Designing a minibinder against SufBD

The site on the SufBD protein poses a problem of mixed chemistry. Its largely helical surface sets a tyrosine, an isoleucine and a leucine among lysines, an arginine and several acidic residues, so a partner has to bury greasy side chains while accommodating the charges beside them. The candidate here is a helical minibinder of 91 residues. Every structure and binding effect described below is computed, and none has been measured.

Target sequence: MENITELIEKLYSKDDKAAYKALQLLEAESEKSNDVYKFFDRFVELIEDSNSYRRTRGIILIAVNAKWDTENKIDEIIDEYLKHILDEKPITSRQCIKVLPNIAKYKPELVEYITEALRKADTKIYKDSMQALVYKDIISALKKIN

Starting binder: MEEEIKELKEEAEDIAYLLGYFKAYITEGGKASEETKKVIKELIEVLQSIFPDIKIKKIPKLEITKEREKLALKIFKEGLKKFKELKKKLQ

Backbone model:
């Protein structure tokens, strides 16, 4: 098995299949231990990337490590994270919304922040075909949190 | 088949949650269209006929704009069609 550093480097790969495989392995390790959490600052870099696939990978990895966030790093960057509720790419927006309940589960001090951001989000910035899908995801997330 | 019903129940619960926002909105004097009111009434009846334990509770704090009503109506219509078909299969 590749070490965690090598897997994180693959998240930047232009080979989407390799990056997806690396993401899956990192998610699996995040269920077992806090070893992936130690690279949290790399995930913050990912959510700021101009590439929406990289942003999505960072968004997911931050959320799946919420249970390990004893250093409250999520709390420090929550405002930057919540901007992705209305990410410029609707597919990335939907991933962010779908994983927010996991952050709320392990970070009760952030529940009201997350809930308010979801309630205020206006999907009219997206094409008609995506507005309802993103809105449906928001409603589902609010239900799961509350 | 049991897994499929579980997934459909989760979808029904999400829709019931959205219906709760509309229940609060209308109760507080909000103006929903006649089409929306008709679809909501029919959808609640179908959902509860399939899943009797689903409750439509008032859920305040979501602003219901005309744009959000239009989006919700699309969701409600799609759900109504889906759950009417499910009801037929279960009969």
């Amino acid at each position: 098995m590749e070490n965690i550093t090598e897997l994180i480097e693959k998240l930047y790969s232009k080979d989407d299949k390799a990056a997806y495989k690396a993401l899956q392995l990192l998610e699996a390790e995040s269920e077992k231990s806090n070893d992936v959490y130690k690279f949290f600052d790399r995930f913050v870099e990912l959510i700021e990337d101009s590439n929406s696939y990289r942003r999505t990978r960072g968004i997911i990895l931050i959320a799946v490590n919420a249970k390990w966030d004893t250093e409250n790093k999520i709390d420090e960057i929550i405002d930057e994270y919540l901007k992705h509720i209305l990410d410029e790419k609707p597919i990335t927006s939907r991933q962010c919304i779908k994983v927010l309940p996991n952050i709320a589960k392990y970070k009760p001090e952030l529940v009201e922040y997350i809930t308010e951001a979801l309630r205020k989000a206006d999907t009219k910035i997206y094409k008609d075909s995506m507005q309802a899908l993103v809105y449906k995801d928001i409603i589902s997330a609010l239900k799961k949190i509350n | 088949m049991e897994e499929e019903i579980k997934e459909l129940k989760e979808e029904a619960e999400d829709i019931a949650y959205l219906l709760g926002y509309f229940k609060a909105y209308i109760t507080e004097g909000g103006k929903a269209s006649e089409e929306t009111k008709k679809v909501i009434k029919e959808l609640i009846e179908v959902l509860q006929s399939i899943f009797p334990d689903i409750k439509i509770k008032k859920i305040p704090k979501l602003e219901i704009t005309k744009e959000r009503e239009k989006l919700a109506l699309k969701i409600f219509k799609e759900g109504l069609k889906k759950f009417k078909e499910l009801k037929k299969k279960l009969q």

The binder approaches the site with its first and third helices and the loop before the third. Each variant is built on the running best, initially the starting binder, and compared with it. All replacements are in the binder.

1. Would E11D, Y17W and L71K be a step backward for this binder? Yes, predicted binding worsens sharply. In the starting design, binder Glu11 forms a salt bridge with target Lys136, Tyr17 rests against target Leu142 and Lys143, and Leu71 lies on target Gln131, Ala132 and Tyr135. The variant has no reliable placement on the target. A shorter acid, a bulkier ring or a charge on a partly nonpolar patch could each be responsible.

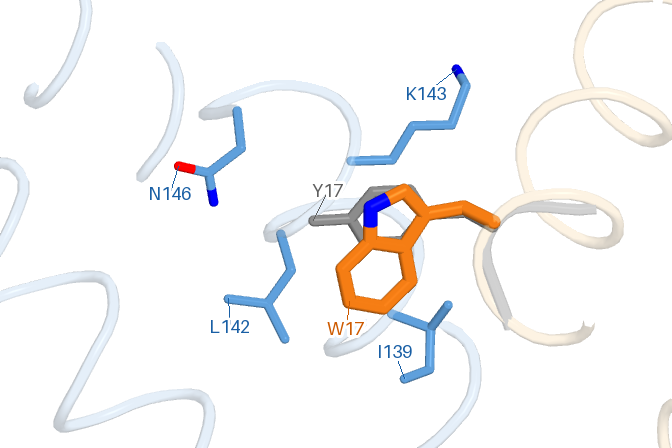
Y17W, laid onto the earlier pose near target Ile139, Leu142 and Lys143, with the old side chain gray, the new one orange and target residues blue. Here and below, any dashes link polar atoms that lie close in one sampled model; only those that persist from model to model count as bonds in the text.

2. Does binding rise after Y17L, K61R and R68Y? No, it is predicted to fall steeply. Binder Arg68 ordinarily hydrogen-bonds to the backbone of target Arg119 and Ala121 while leaning on Tyr135, and tyrosine lacks its several hydrogen-bond donors. Binder position 17 also loses its ring, while position 61 stays positive beside target Arg119. With no trustworthy pose to inspect, these remain possible causes.

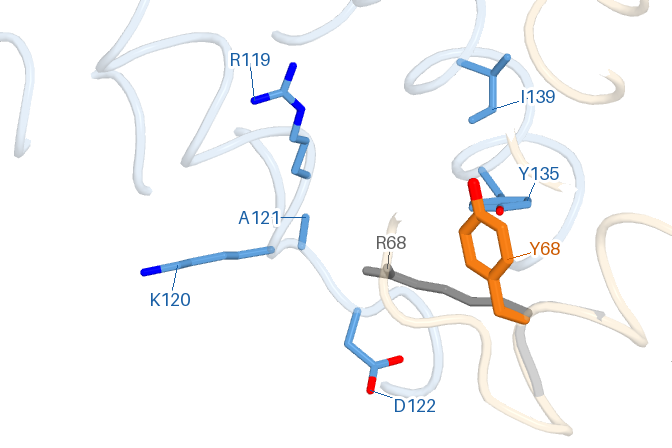
R68Y, laid onto the earlier pose near target Arg119, Ala121 and Tyr135.

3. Do E13Q and L18F favour or disfavour binding? They disfavour it in the prediction. Binder Glu13 lies against target Lys143, whereas the neutral glutamine only grazes it. Binder Phe18 meets the same target residues as the leucine did, Tyr135 and Ile139, so the larger ring finds no new partner. Losing an acid beside a lysine is a plausible cost, though the two replacements are not separated.

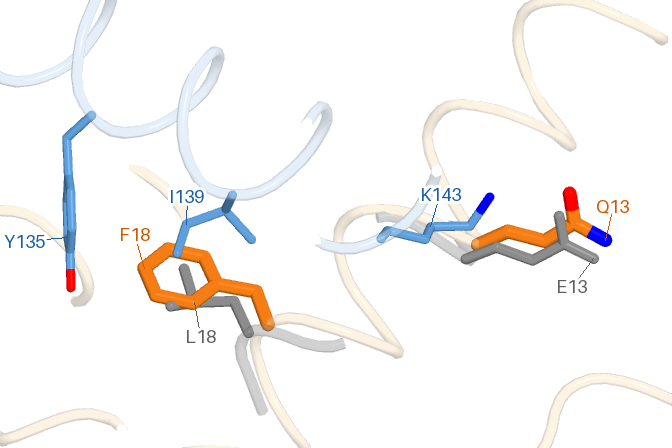
L18F and E13Q with target Tyr135, Ile139 and Lys143.

4. What would you expect Y17R and I75L to do to the strength of binding, if anything? Probably weaken it greatly, according to the model, which settles on no dependable pose. Arginine at binder position 17 would put a positive charge where a ring covered target Leu142 and Lys143. Leucine at 75 branches differently from the isoleucine that sits against target Lys136, and may also contribute.

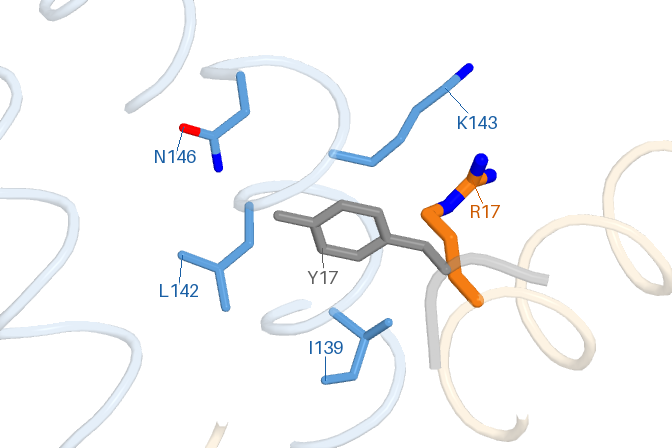
Y17R near target Ile139, Leu142, Lys143 and Asn146.

5. How do Y25W and L71Y look for binding? Promising: predicted binding improves, and this variant becomes the running best. Binder Tyr71 keeps the leucine's contacts with target Gln131, Ala132 and Tyr135 and adds a hydrogen bond to Gln131. A ring with a polar tip seems well matched to this partly polar patch, and binder Glu11 also now nestles against target Lys136. Position 25 has no lasting target contact with either side chain, but an indirect contribution from the tryptophan cannot be excluded.

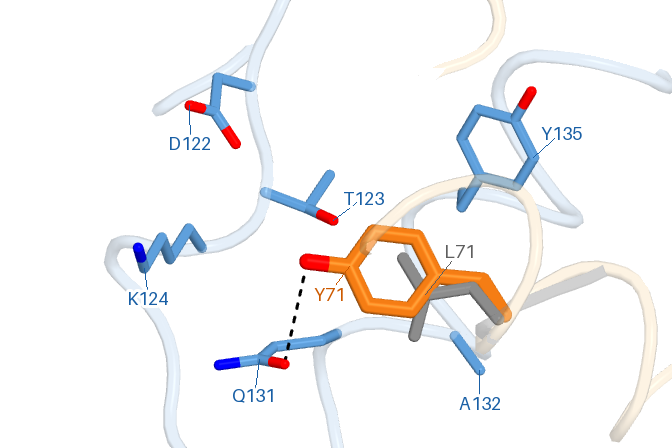
L71Y with target Gln131, Ala132 and Tyr135.

6. Would Y21L, L43A and L47I set this binder back? No, the prediction is more like standing still, and the running best is unchanged. Binder Tyr21 rests on target Ile139, which the smaller leucine hardly reaches. Positions 43 and 47, in the binder's second helix, have no persistent target contact before or after. The ring at 21 therefore appears dispensable, at least in this combination.

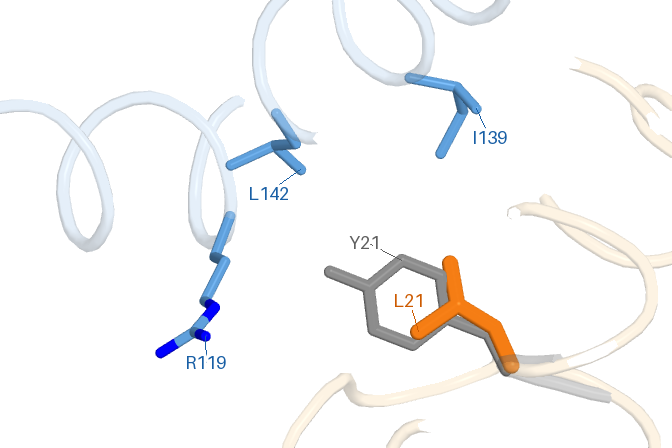
Y21L with target Arg119, Ile139 and Leu142.

7. Does binding rise after E11L, D14E and Y71N? No, computed binding falls a long way. Binder Leu11 cannot form the salt bridge to target Lys136, although Glu14 takes up that pairing and keeps the aspartate's hydrogen bond to target Ser140. Binder Asn71 still touches the same three target residues but loses the hydrogen bond to Gln131. New contacts elsewhere, including a salt bridge from binder Lys70 to target Asp128, evidently do not compensate.

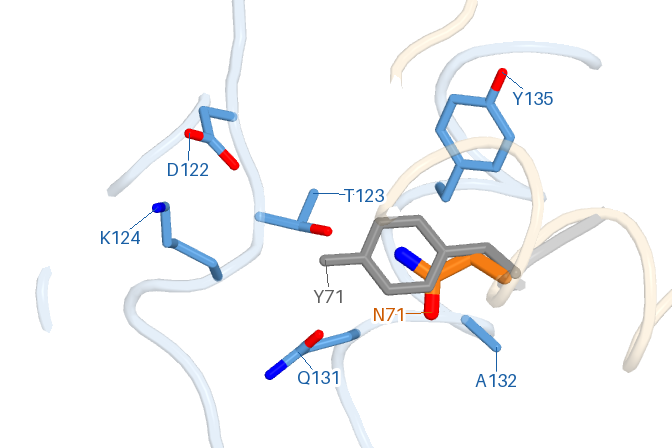
Y71N with target Gln131, Ala132 and Tyr135.

8. Do D14K, L18F and E67T favour or disfavour binding? They are predicted to disfavour it strongly, and no credible complex emerges. Binder Asp14 hydrogen-bonds to target Ser140, between Lys136 and Lys143, so a lysine there would probably face repulsion. The variant also enlarges binder Leu18 against target Ile139 and removes an acid that just brushed target Lys124.

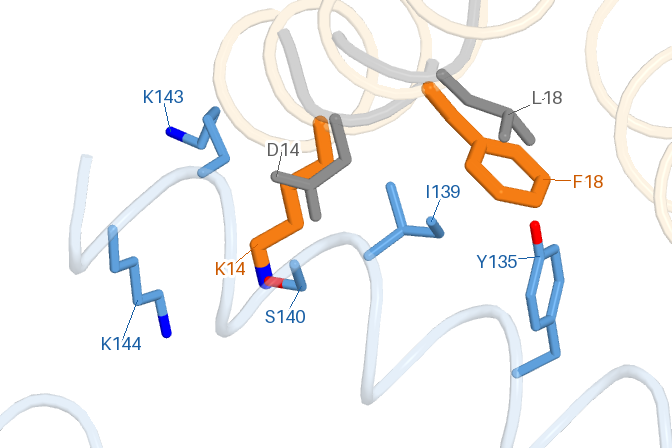
D14K and L18F, laid onto the earlier pose near target Ile139, Ser140 and Lys143.

9. What would you expect from E11Q and E13Y? Much weaker binding, the model suggests. In the running best, binder Glu11 and Glu13 form salt bridges with target Lys136 and Lys143 respectively. Both replacements are neutral, and the variant cannot be placed with confidence. The likely lesson is that the first helix needs negative charge opposite these lysines, though the share of each acid is unknown.

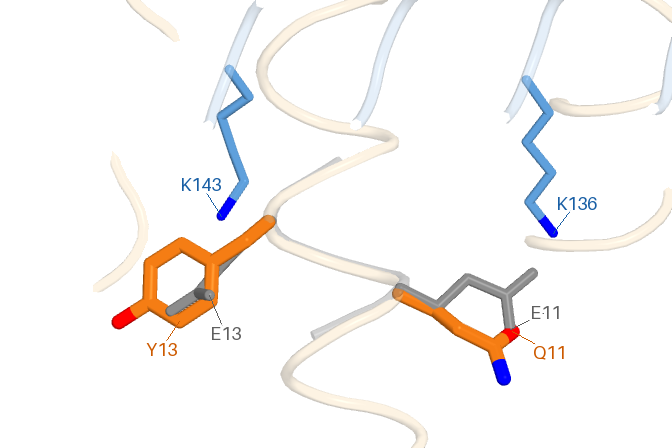
E11Q and E13Y, laid onto the earlier pose near target Lys136 and Lys143.

10. How do L62V, Y71E and I75F look for binding? Poor; predicted binding deteriorates badly. Binder Glu71 keeps contact with target Tyr135 but loses Gln131 and Ala132, and its charge sits near target Asp122, where repulsion is likely. Val62, in the binder's loop, lets go of target Arg119. Binder Phe75 spreads from target Lys136 onto Tyr135 and Ile139, yet binder Arg68 loses its contact with Tyr135, so the larger ring may merely rearrange the packing.

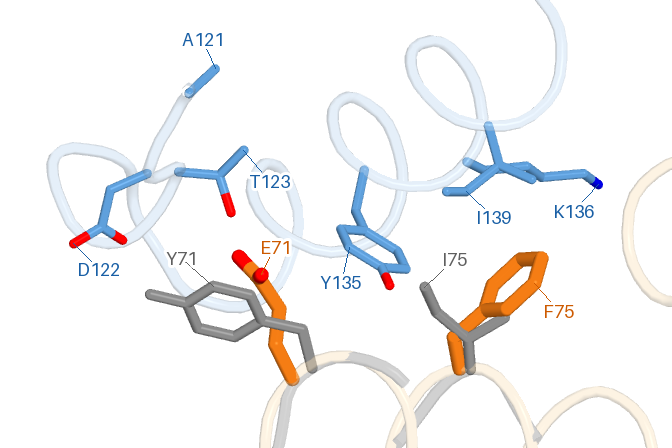
Y71E and I75F, with the old binder laid onto the new pose, near target Asp122, Tyr135, Lys136 and Ile139.

11. Would E13R, D14E and L18V be a step backward? Yes, a large one in the prediction, with no convincing pose. Arginine at binder position 13 turns a salt bridge with target Lys143 into a potential repulsion, and valine at 18 may be too short to reach target Ile139. Binder Glu14 preserved the bond to target Ser140 in variant 7, but that variant also fared badly, so the longer acid is not cleared.

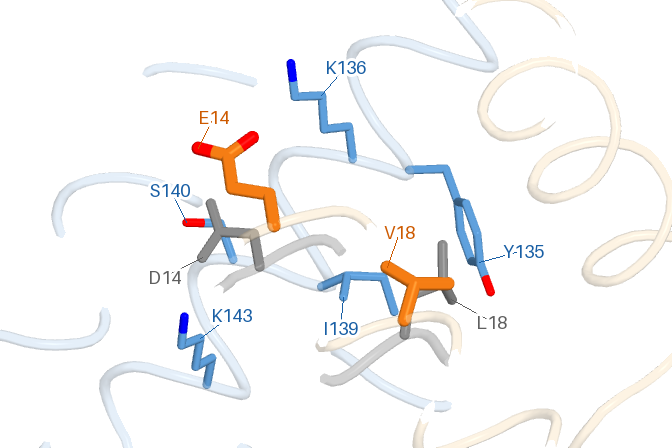
D14E and L18V with target Ile139, Ser140 and Lys143.

12. Does binding rise after D14Y and I75Y? No, it is expected to drop heavily. Two bulky rings replace compact binder side chains: the aspartate bonded to target Ser140 and the isoleucine against target Lys136. Crowding and the loss of an acid are both reasonable explanations, but the pose is too uncertain to distinguish them.

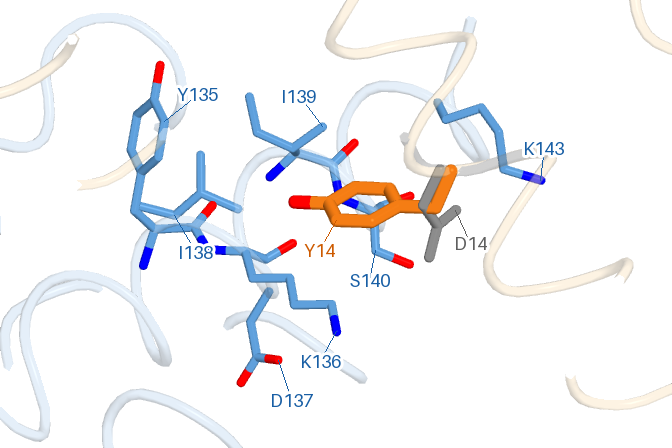
D14Y, laid onto the earlier pose near target Lys136, Ile139, Ser140 and Lys143.

13. Do Y17L, L18F and R68E favour or disfavour binding? They disfavour it severely in the model, leaving the binder without a well-defined position. Glutamate at binder position 68 cannot donate the hydrogen bonds that arginine makes to the backbone of target Arg119 and Ala121. The other two replacements reshape the binder's cover over target Ile139, Leu142 and Lys143, and both have already appeared in weaker variants.

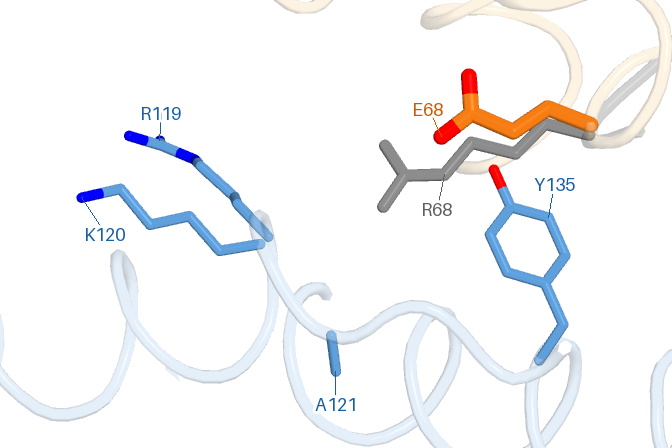
R68E, laid onto the earlier pose near target Arg119, Ala121 and Tyr135.

14. What would you expect L62V, R68K and Y71L to do to binding? Probably weaken it, by the computed result. Binder Lys68 keeps the contact with target Tyr135 and the backbone bond to Arg119, but misses Ala121, suggesting that arginine's forked tip is useful for spanning both. Binder Leu71 gives up the hydrogen bond to target Gln131, and Val62 again loses target Arg119. Even conservative replacements can shed specific interactions, though no single one can be blamed here.

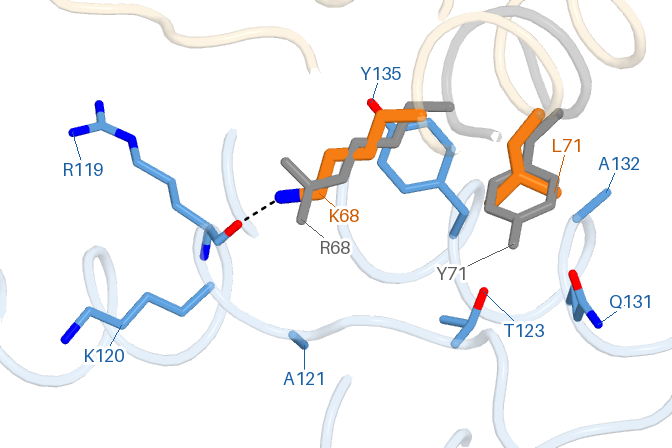
Y71L and R68K with target Arg119, Ala121, Gln131 and Tyr135.

15. How do L19I, Y21L and F22L look for binding? Promising: modelled binding improves, and all three join the running best. Binder positions 19 and 22 make no sustained target contact, and Leu21 again only skims target Ile139. Binder Tyr17 now extends onto Ile139 and binder Lys74 meets target Ala132, while the salt bridge from binder Glu13 to target Lys143 lapses. Since Y21L brought no gain in variant 6, repacking of the first helix as a whole may be responsible; the contacts alone do not settle it.

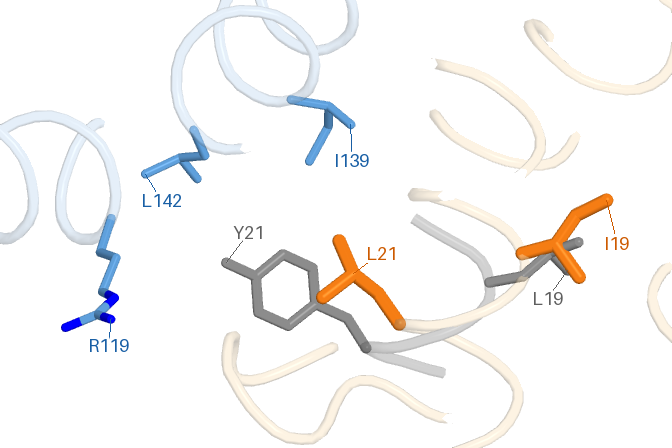
Y21L and L19I with target Arg119, Ile139 and Leu142.

16. Would A24G, L62P and E67D be a step backward? No, a predicted step forward, and this variant becomes the running best. Binder Asp67 forms a salt bridge with target Lys124, which the longer glutamate scarcely reached. Binder Glu13 regains target Lys143 as Asp14 loses its bridge to that lysine, and binder Leu18 adds contact with target Tyr135. Gly24 has no regular target contact, and Pro62 gives up the leucine's hold on target Arg119, perhaps stiffening the loop instead. The new salt bridge is an appealing explanation, but it is not tested alone.

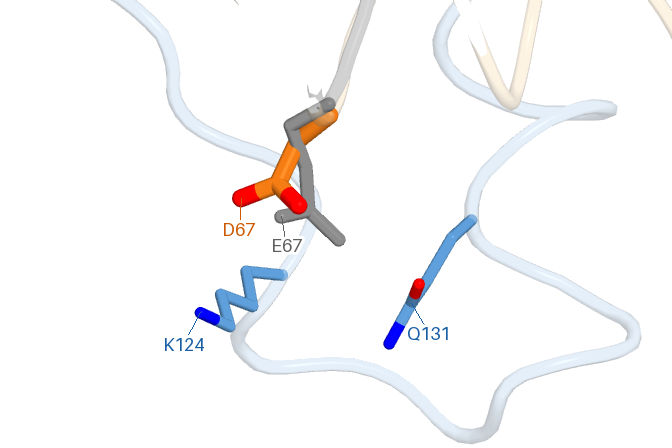
E67D with target Lys124 and Gln131.

17. Does binding rise after E13P, L18F and I75T? No, the prediction falls sharply and yields no reliable pose. Proline at binder position 13 removes the acid paired with target Lys143 and is likely to distort the first helix. Phenylalanine again enlarges position 18 opposite target Tyr135 and Ile139, while threonine at 75 offers less nonpolar surface to the stem of target Lys136.

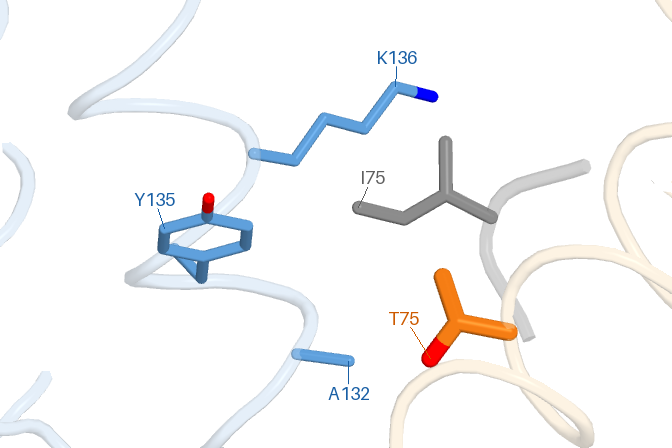
I75T, laid onto the earlier pose near target Ala132, Tyr135 and Lys136.

The best design overall is variant 16, which carries L19I, Y21L, F22L, A24G, Y25W, L62P, E67D and L71Y. It is predicted to bind far better than the starting design, and its interface is modelled with confidence.

Final binder: MEEEIKELKEEAEDIAYLIGLLKGWITEGGKASEETKKVIKELIEVLQSIFPDIKIKKIPKPEITKDREKYALKIFKEGLKKFKELKKKLQ

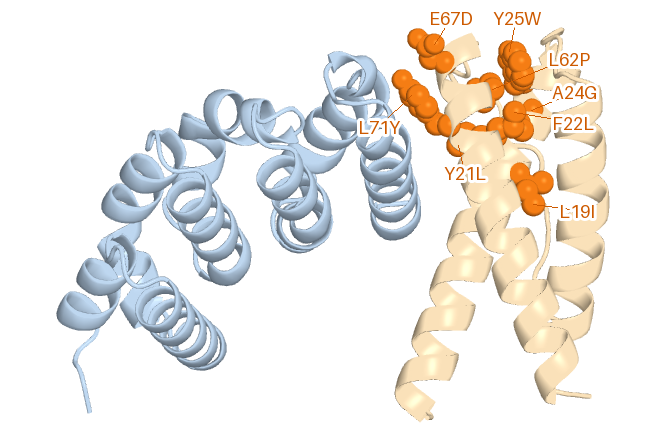
The whole final complex, with the target pale blue, the binder pale orange and side chains that differ from the start as orange spheres.

What does this target want from a binder? The predictions favour a nonpolar centre with acids around it. Binder Leu18 covers target Tyr135 and Ile139, and Ile75 lies along target Lys136. Binder Tyr17 spans target Ile139, Leu142 and Lys143 and hydrogen-bonds to Asn146, while Tyr71 covers target Gln131, Ala132 and Tyr135 and bonds to Gln131. At the rim, binder Glu11, Glu13 and Asp67 pair with target Lys136, Lys143 and Lys124 respectively, and binder Asp14 bonds to target Ser140. Binder position 68 is best served by arginine, which reaches the backbone of both target Arg119 and Ala121.

The predictions argue against neutralising or reversing the acids facing the target's lysines, putting charge at binder positions 17 or 71, placing rings at 14, 18 or 75, and inserting proline within the first helix. Binder positions 19, 21, 22, 24, 25 and 62 appear to have more freedom. Because every variant combines replacements, these preferences are inferences from groups of changes.